# Design review: a minibinder against a winged helix-turn-helix regulator

The binder covered a mostly helical surface of a winged helix-turn-helix transcriptional regulator from Pseudomonadota. The site ran from a leucine-bearing helix end across a stretch of aromatic residues and alanines, bordered by charged side chains. All structures and binding outcomes described here were computed by a predictive model, and none was measured.

Target sequence: MKSEQALETCLCMDLRAAAHRLTQLYDEAMAASGVSVTQFSQLHKLLTMDNPNLKDLAEVTGLDRSTLGRNIRVLEKKGLVTMQVGEDARSKNIQVTAKGKTVFKEAAPHWYAVQANLKDRIGEQGRNQLNHLLGELIGAAS

Starting binder, 85 residues: HEEEEEEEEEEEELLRKLDKLDTLILFYEGVLEVIVRLIEKAEKDGNSSKLKSLVNDFVEFLAEYEEVLEEKRRVEAELAKVRAQ

Here is the predicted structure of the unmutated complex.
């Protein structure tokens, strides 16, 4: 690559472009399982959390409640989660259904296959550098 | 009676926790099976860098799997105590 002087690219937009393309890669690999990588990630978080509600999930994911609410409604419409009224009638707890657990388990091999290929592509040294740089960028935004 | 309701709520919570742990166990077993198959392929292909990465993943996922198994044992013991009351 030889170049005339080019404008410096925006880190935010570069990261968003990369995330978008990776999301497409995962979603394509997981399409037969009936979930997106986002839905798979949400099912995983729900399975590891103790009786979560939308507030709890928003705190862990960094997504606002309205975006999360729409995402959870899509999972509910697919039969993958249900909403239960907790002790506080204004809050509802989210439970993964039997179908959601089955889909989550069936999607896991496809998810891992993409993980393995990406790790192989960037190498161990590249992975370490990427993790470090992402940590620095997340820390600066805190 | 408040004591009976508290014991029933505790038991139900432990049962829900066991169900989540069982799902995670199946997730880890599924991922570990895939890793083994990919290791075997990498060995046949002579792909040393991919083999190293896959073995590292196997060790990490196995450790997490064992933690879930241990947590399941702890929750089962707690459930037994609640039921003995």
């Amino acid at each position: 690559m030889k170049s005339e002087q080019a404008l410096e690219t925006c880190l935010c937009m570069d990261l968003r472009a990369a995330a978008h393309r990776l999301t497409q890669l995962y979603d394509e690999a997981m399409a037969a399982s009936g979930v997106s990588v986002t839905q798979f990630s949400q099912l995983h978080k729900l399975l590891t959390m103790d009786n979560p509600n939308l507030k709890d999930l928003a705190e862990v994911t960094g997504l606002d409640r309205s975006t999360l609410g729409r995402n959870i409604r899509v999972l509910e419409k697919k039969g993958l989660v249900t909403m239960q009224v907790g002790e506080d009638a204004r809050s509802k707890n989210i439970q993964v259904t039997a179908k959601g657990k089955t889909v989550f388990k069936e999607a896991a091999p496809h998810w891992y296959a993409v993980q393995a290929n990406l790790k192989d592509r960037i190498g161990e040294q590249g992975r370490n550098q990427l993790n470090h740089l992402l940590g620095e960028l997340i820390g600066a935004a805190s | 009676h408040e004591e009976e309701e508290e014991e029933e709520e505790e038991e139900e919570e432990l049962l829900r926790k066991l169900d989540k742990l069982d799902t995670l166990i199946l997730f880890y077993e599924g991922v570990l099976e895939v890793i083994v198959r990919l290791i075997e392929k990498a060995e046949k292909d002579g792909n040393s860098s991919k083999l190293k990465s896959l073995v590292n993943d196997f060790v990490e996922f196995l450790a997490e799997y064992e933690e879930v198994l241990e947590e399941k044992r702890r929750v089962e013991a707690e459930l037994a105590k609640v039921r003995a009351q």

Each variant was made from the best design so far, called the reference, and compared with it. Substituted residues belong to the binder, and their contact partners to the target.

## Contacts along both binder helices

The first variant was p.Leu24Ala + p.Leu26Ile + p.Lys52Ala + p.Asp57Glu. Leu24 had rested on target Leu47 and Thr48, and Leu26 on Lys105, while Lys52 grazed Glu124. Asp57 had packed against and hydrogen-bonded to Tyr112 and formed a salt bridge with Lys119. The set was predicted to weaken binding greatly. The model could not place the binder reliably, and no single substitution could be blamed.

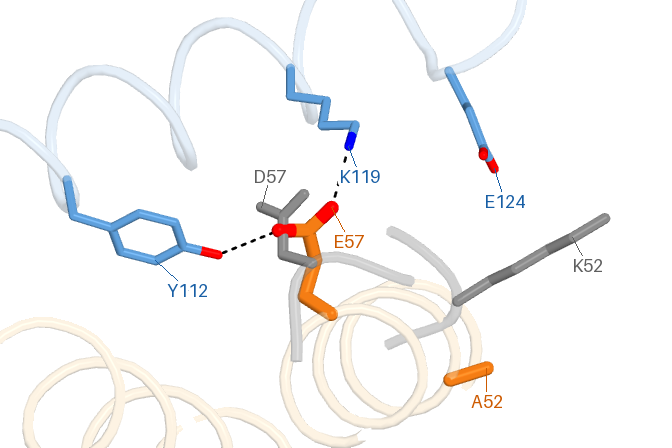
Binder p.Asp57Glu and p.Lys52Ala near target Tyr112, Lys119 and Glu124, with old side chains gray, new ones orange and target residues blue. Dashes in these pictures mark polar contacts in a single prediction; the discussion ignores those that don't recur across predictions.

Next, p.Leu24Gln changed only the leucine lying against target Leu47 and Thr48. The modelled interaction became far weaker. Glutamine merely brushed Thr48, suggesting that a polar amide was a poor replacement for hydrocarbon on this patch.

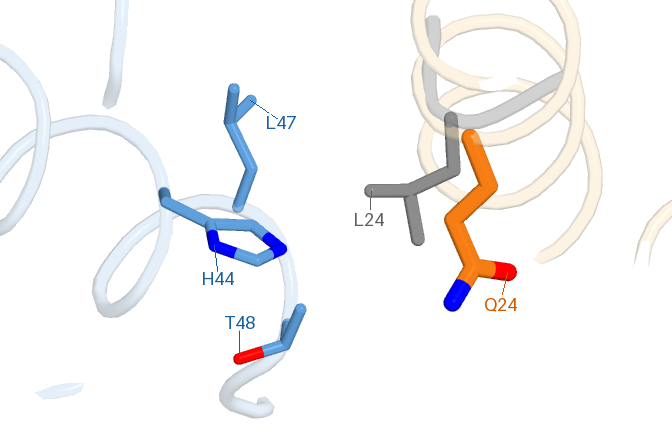
Binder p.Leu24Gln beside target His44, Leu47 and Thr48.

The substitution p.Glu13Leu removed a negative charge close to target Asp50. Predicted binding was about the same, and the reference stayed. Leucine found no stable partner, and the repulsion it relieved had probably been minor.

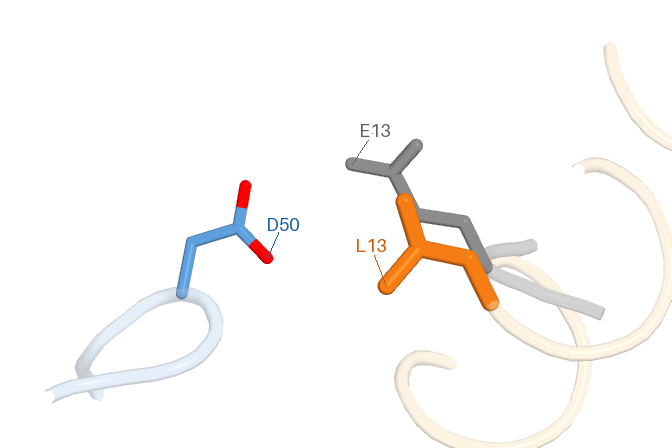
Binder p.Glu13Leu with target Asp50.

On the second helix, p.Lys50Phe replaced a lysine that hydrogen-bonded to target Asn117 and leaned on Asp120. This was predicted to strengthen binding and became the reference. The ring gave up the hydrogen bond but lay against Ala116 as well as Asp120, and covering the alanine's methyl group plausibly supplied the gain.

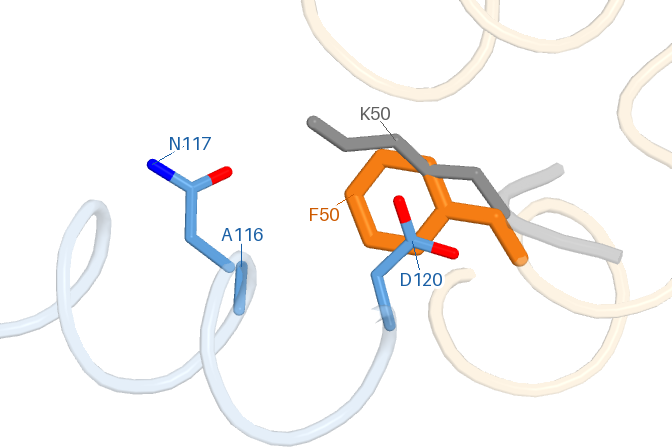
Binder p.Lys50Phe near target Ala116, Asn117 and Asp120.

## The middle of the first helix and its neighbours

With p.Gly30Leu, a side chain appeared where glycine had made no lasting contact. The variant was expected to be a stronger binder and was carried forward. Leu30 met target Lys105, probably using the lysine's hydrocarbon stem as a packing surface. Replacing glycine may also have steadied the helix.

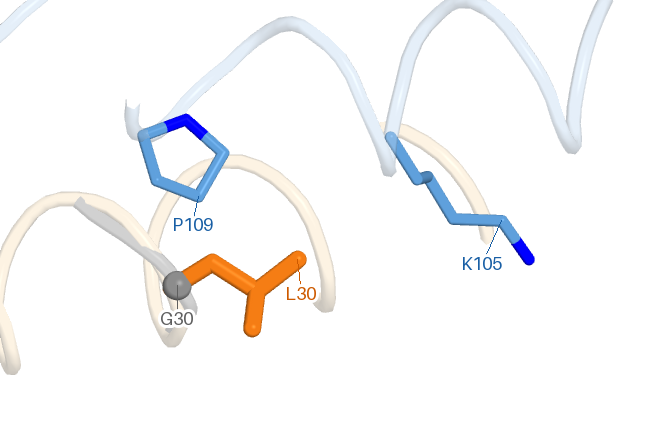
Binder p.Gly30Leu beside target Lys105 and Pro109.

The variant p.Thr23Glu + p.Leu24Met + p.Phe50Tyr + p.Phe61Val spanned the interface. Thr23 had sat among target Leu47, Lys101, Phe104 and Lys105, and Leu24 on Leu47 and Thr48. Phe50 had covered Ala116 and Asp120, and Phe61 had met Trp111 and Tyr112. By the model, binding was much less likely. No dependable arrangement emerged, though burying a charge at 23 or losing the ring at 61 could have contributed.

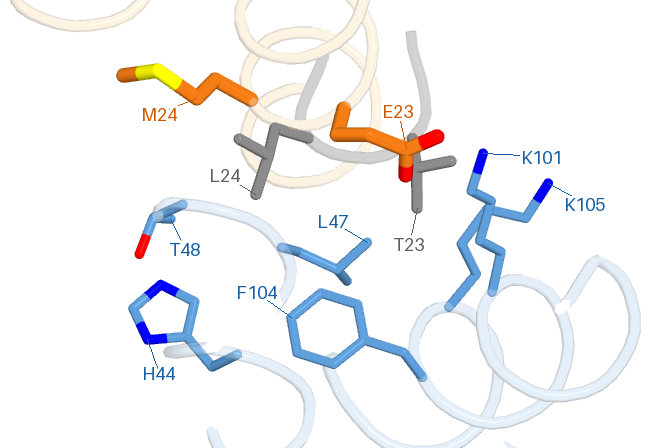
Binder p.Thr23Glu and p.Leu24Met among target Leu47, Thr48, Lys101, Phe104 and Lys105.

Alone, p.Thr23Ile altered the threonine enclosed by target Leu47, Lys101, Phe104 and Lys105. It was predicted to weaken binding sharply. Isoleucine touched the same residues, so its contacts did not explain the loss. The site may have needed threonine's smaller size or its hydroxyl.

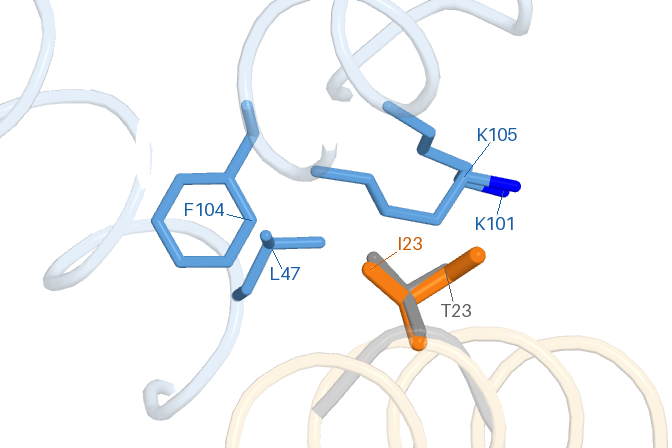
Binder p.Thr23Ile among target Leu47, Lys101, Phe104 and Lys105.

In p.Leu24Ala + p.Phe27Tyr + p.Phe50Leu + p.Asp57Gly, the original Phe27 had lain against target Phe104, Ala108 and Trp111. The other positions had engaged the patches around Leu47, Ala116 and Tyr112, respectively. A far weaker binder was expected. Its placement was uncertain, perhaps because several separate contact points were trimmed at once.

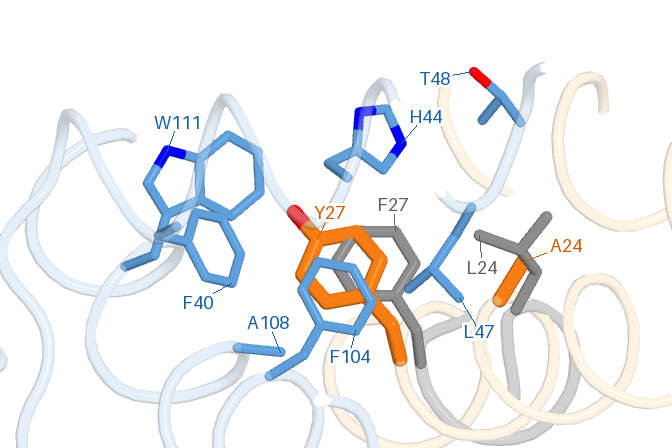
Binder p.Phe27Tyr and p.Leu24Ala, overlaid on the reference pose, near target Leu47, Thr48, Phe104, Ala108 and Trp111.

## The target's helix end and aromatic patch

The variant p.Lys20Phe + p.Ile35Thr + p.Asn56Glu + p.Asp57Glu followed. Lys20 had hydrogen-bonded to the backbone of target Leu46 and Met49 while resting on Leu47. Ile35 had touched Tyr112, Asn56 had hydrogen-bonded to Glu124, and Asp57 had held Tyr112 and Lys119. The modelled interaction weakened greatly, with no trustworthy pose. A phenyl ring cannot donate lysine's hydrogen bonds, but that effect was not isolated.

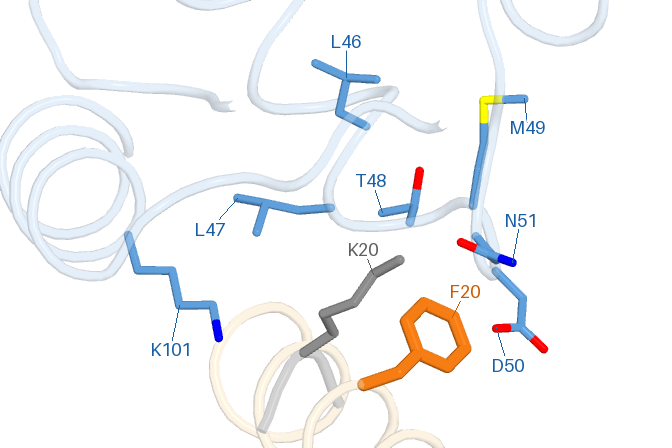
Binder p.Lys20Phe near target Leu46, Leu47, Met49 and Lys101.

Then p.Lys20Gln + p.Asn47Tyr + p.Asp57Asn + p.Phe61Tyr changed the same lysine and aspartate, along with the loop residue Asn47, hydrogen-bonded to target Asp120, and Phe61, seated on Trp111 and Tyr112. The model made this variant far less likely to bind. Gln20 still bonded to the target backbone, but Tyr47 had no steady partner, Asn57 lacked the Lys119 salt bridge, and Tyr61 lost Trp111. These losses may have added up.

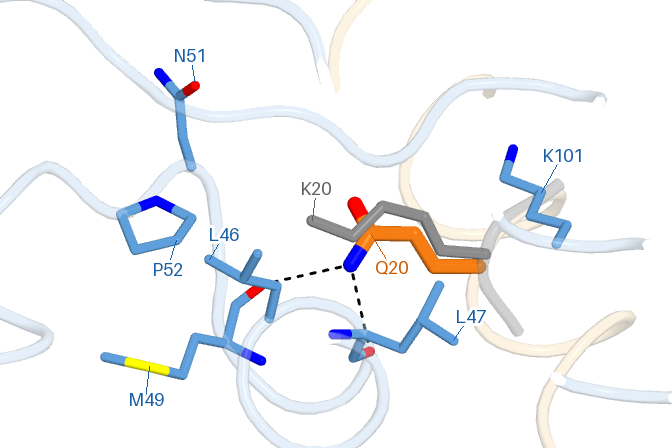
Binder p.Lys20Gln beside target Leu46, Leu47 and Met49.

The substitution p.Phe27Val replaced the ring that met target Phe104, Ala108 and Trp111. It was predicted to weaken binding. Valine touched Phe104 and Lys105 only, and binder Thr23 and Leu30 lost packing too. A short, branched side chain probably could not reach across this patch.

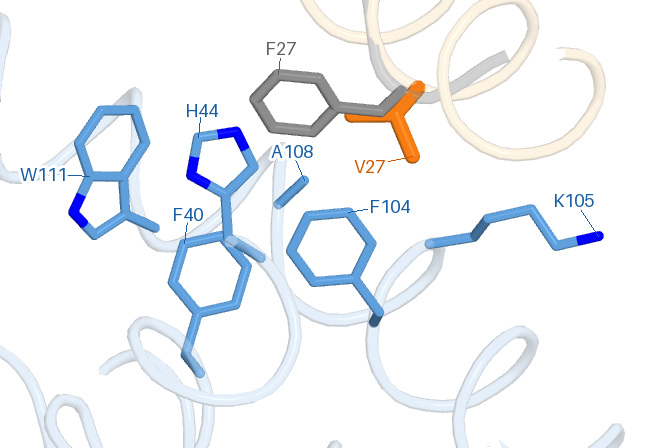
Binder p.Phe27Val among target Phe104, Lys105, Ala108 and Trp111.

The set p.Lys20Asn + p.Phe27Met + p.Ile35Val + p.Glu71Arg altered the backbone-bonding lysine, that same ring, the isoleucine on target Tyr112 and a glutamate with no regular partner. The modelled interaction got stronger, and all four substitutions entered the reference. Asn20 lay on Leu47 and hydrogen-bonded to Lys101, Met27 reached Phe104 and Ala108, Val35 kept Tyr112, and Arg71 bonded to the Thr48 backbone. Methionine's reach and the new hydrogen bonds may have worked together, but none could be credited alone.

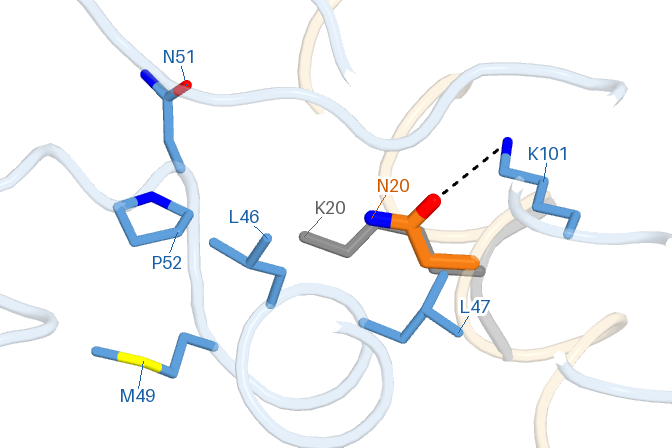
Binder p.Lys20Asn near target Leu46, Leu47, Met49 and Lys101.

## The rim and adjoining helix faces

Near the binder's amino terminus, p.Glu7Arg reversed a charge that had no steady target contact. Predicted binding hardly changed, and the reference was retained. Arginine also stayed clear of the target, probably too distant to matter.

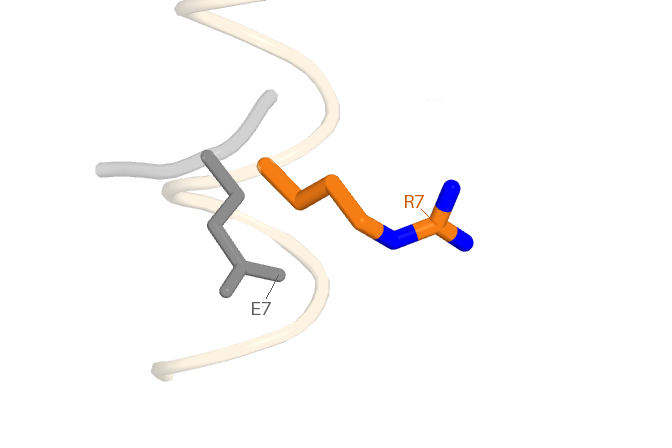
Binder p.Glu7Arg, with no target residue close enough to draw.

The substitution p.Leu38Phe enlarged a residue that had skimmed target Tyr112 and Ala116. The variant was expected to bind about as well and was not kept. Phenylalanine packed against both residues and Ala113, and the contacts did not explain why this brought no gain.

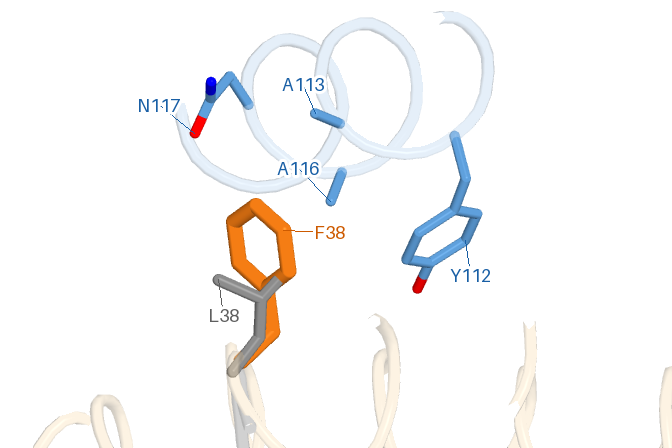
Binder p.Leu38Phe beside target Tyr112, Ala113 and Ala116.

In p.Arg16Asn, the outgoing arginine had only grazed target Gln95. The modelled interaction held level, leaving the reference in place. Asparagine lightly touched Gln95 and Lys101, consistent with a position that contributed little.

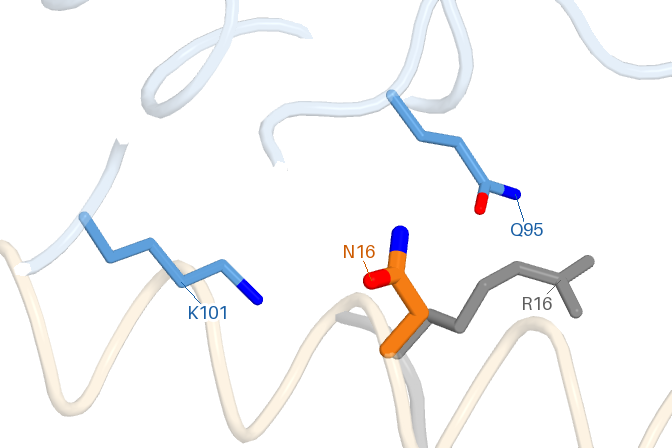
Binder p.Arg16Asn with target Gln95 and Lys101.

Next came p.Glu9Arg, at a glutamate with no persistent contact in the reference. Binding was about equally likely, by the model, and the change was not adopted. Arg9 formed a salt bridge with target Glu87, but such pairs often gain little when exposed to water, which may have applied here.

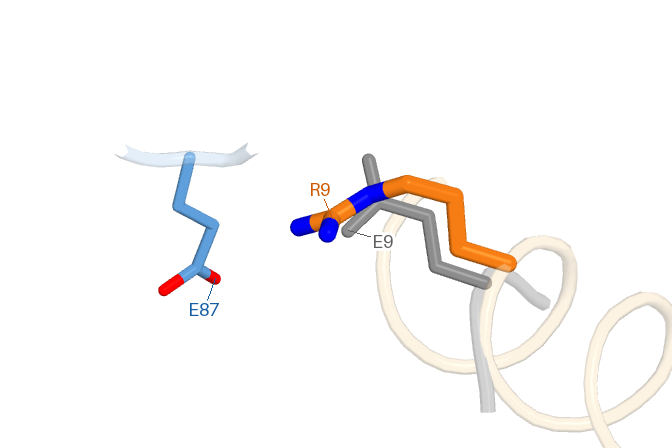
Binder p.Glu9Arg with target Glu87.

The variant p.Leu24Ile + p.Leu30Ile + p.Ser53Glu + p.Asp57Met involved both helices. Leu24 had rested on target Leu47 and Phe104, and Leu30 on Lys105. Ser53 had brushed Lys119, and Asp57 had bonded to Tyr112 and Lys119. Binding was predicted to weaken severely. Ile24, Glu53 and Met57 all packed against the target, and binder Glu60 gained salt bridges. However, Ile30 made only glancing contact, and binder Val34 lost Pro109 and Tyr112. The new contacts apparently could not offset that looser packing and the loss of aspartate's polar bonds.

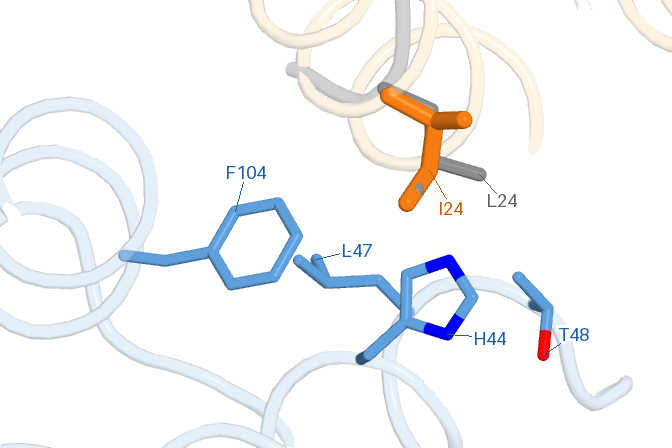
Binder p.Leu24Ile among target His44, Leu47, Thr48 and Phe104.

In p.Glu7Arg + p.Arg16Asn + p.Lys17Trp + p.Leu30Lys, Glu7 had been unengaged, Arg16 and Lys17 had grazed target Gln95 and Asp50, respectively, and Leu30 had lain on Lys105. Predicted binding was essentially unchanged, and the reference stood. Trp17 spread over Thr48, Met49 and Asp50, while binder Arg71 lost its bond to Thr48, possibly an even trade. Lys30 still met Lys105, presumably through its own hydrocarbon stem.

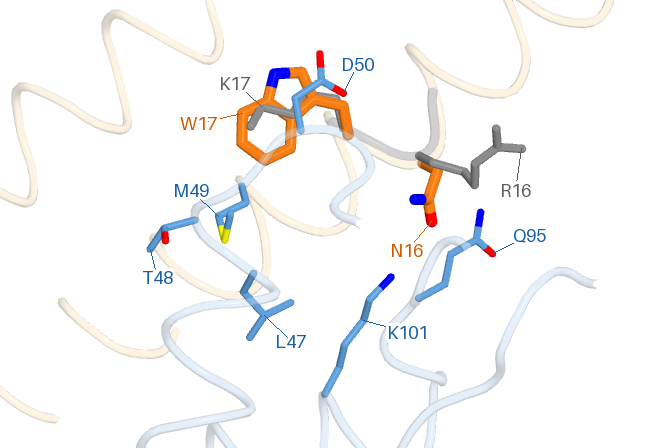
Binder p.Lys17Trp and p.Arg16Asn near target Thr48, Met49, Asp50, Gln95 and Lys101.

## The interface as a whole

The best design carried p.Lys20Asn + p.Phe27Met + p.Gly30Leu + p.Ile35Val + p.Lys50Phe + p.Glu71Arg. It was expected to be a far stronger binder than the start, and its interface was modelled with confidence.

Final binder: HEEEEEEEEEEEELLRKLDNLDTLILMYELVLEVVVRLIEKAEKDGNSSFLKSLVNDFVEFLAEYEEVLERKRRVEAELAKVRAQ

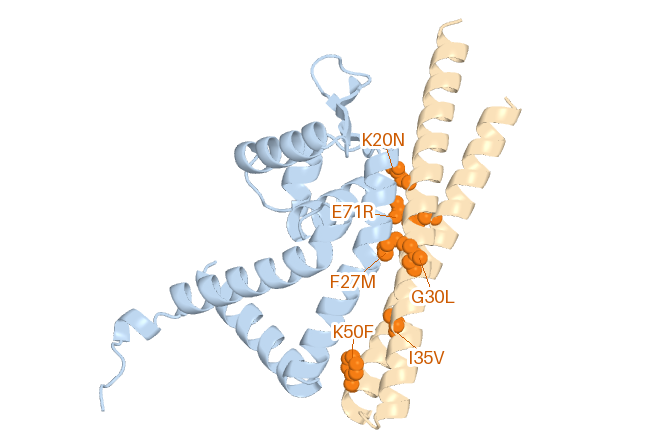
The final complex, with the target pale blue, the binder pale orange and side chains that differ from the start as orange spheres.

The predictions favored a largely nonpolar binder face running from target Leu47 past Phe104 and Tyr112 to Ala116. On the first helix, that meant threonine at 23, leucine at 24, a long hydrophobic side chain such as methionine or phenylalanine at 27, and enough hydrocarbon at 30 to reach target Lys105. On the second, they favored phenylalanine at 50. Binder Asp57 and Phe61, both on target Tyr112, seemed worth preserving, although they were changed only in combinations. The hydrogen bonds from binder Asn20 and Arg71 were likewise supported only as part of a group.

Charge changes and extra bulk at the rim made little predicted difference. The clearest things to avoid, by the model, were isoleucine at 23, a polar glutamine at 24 and a short valine at 27.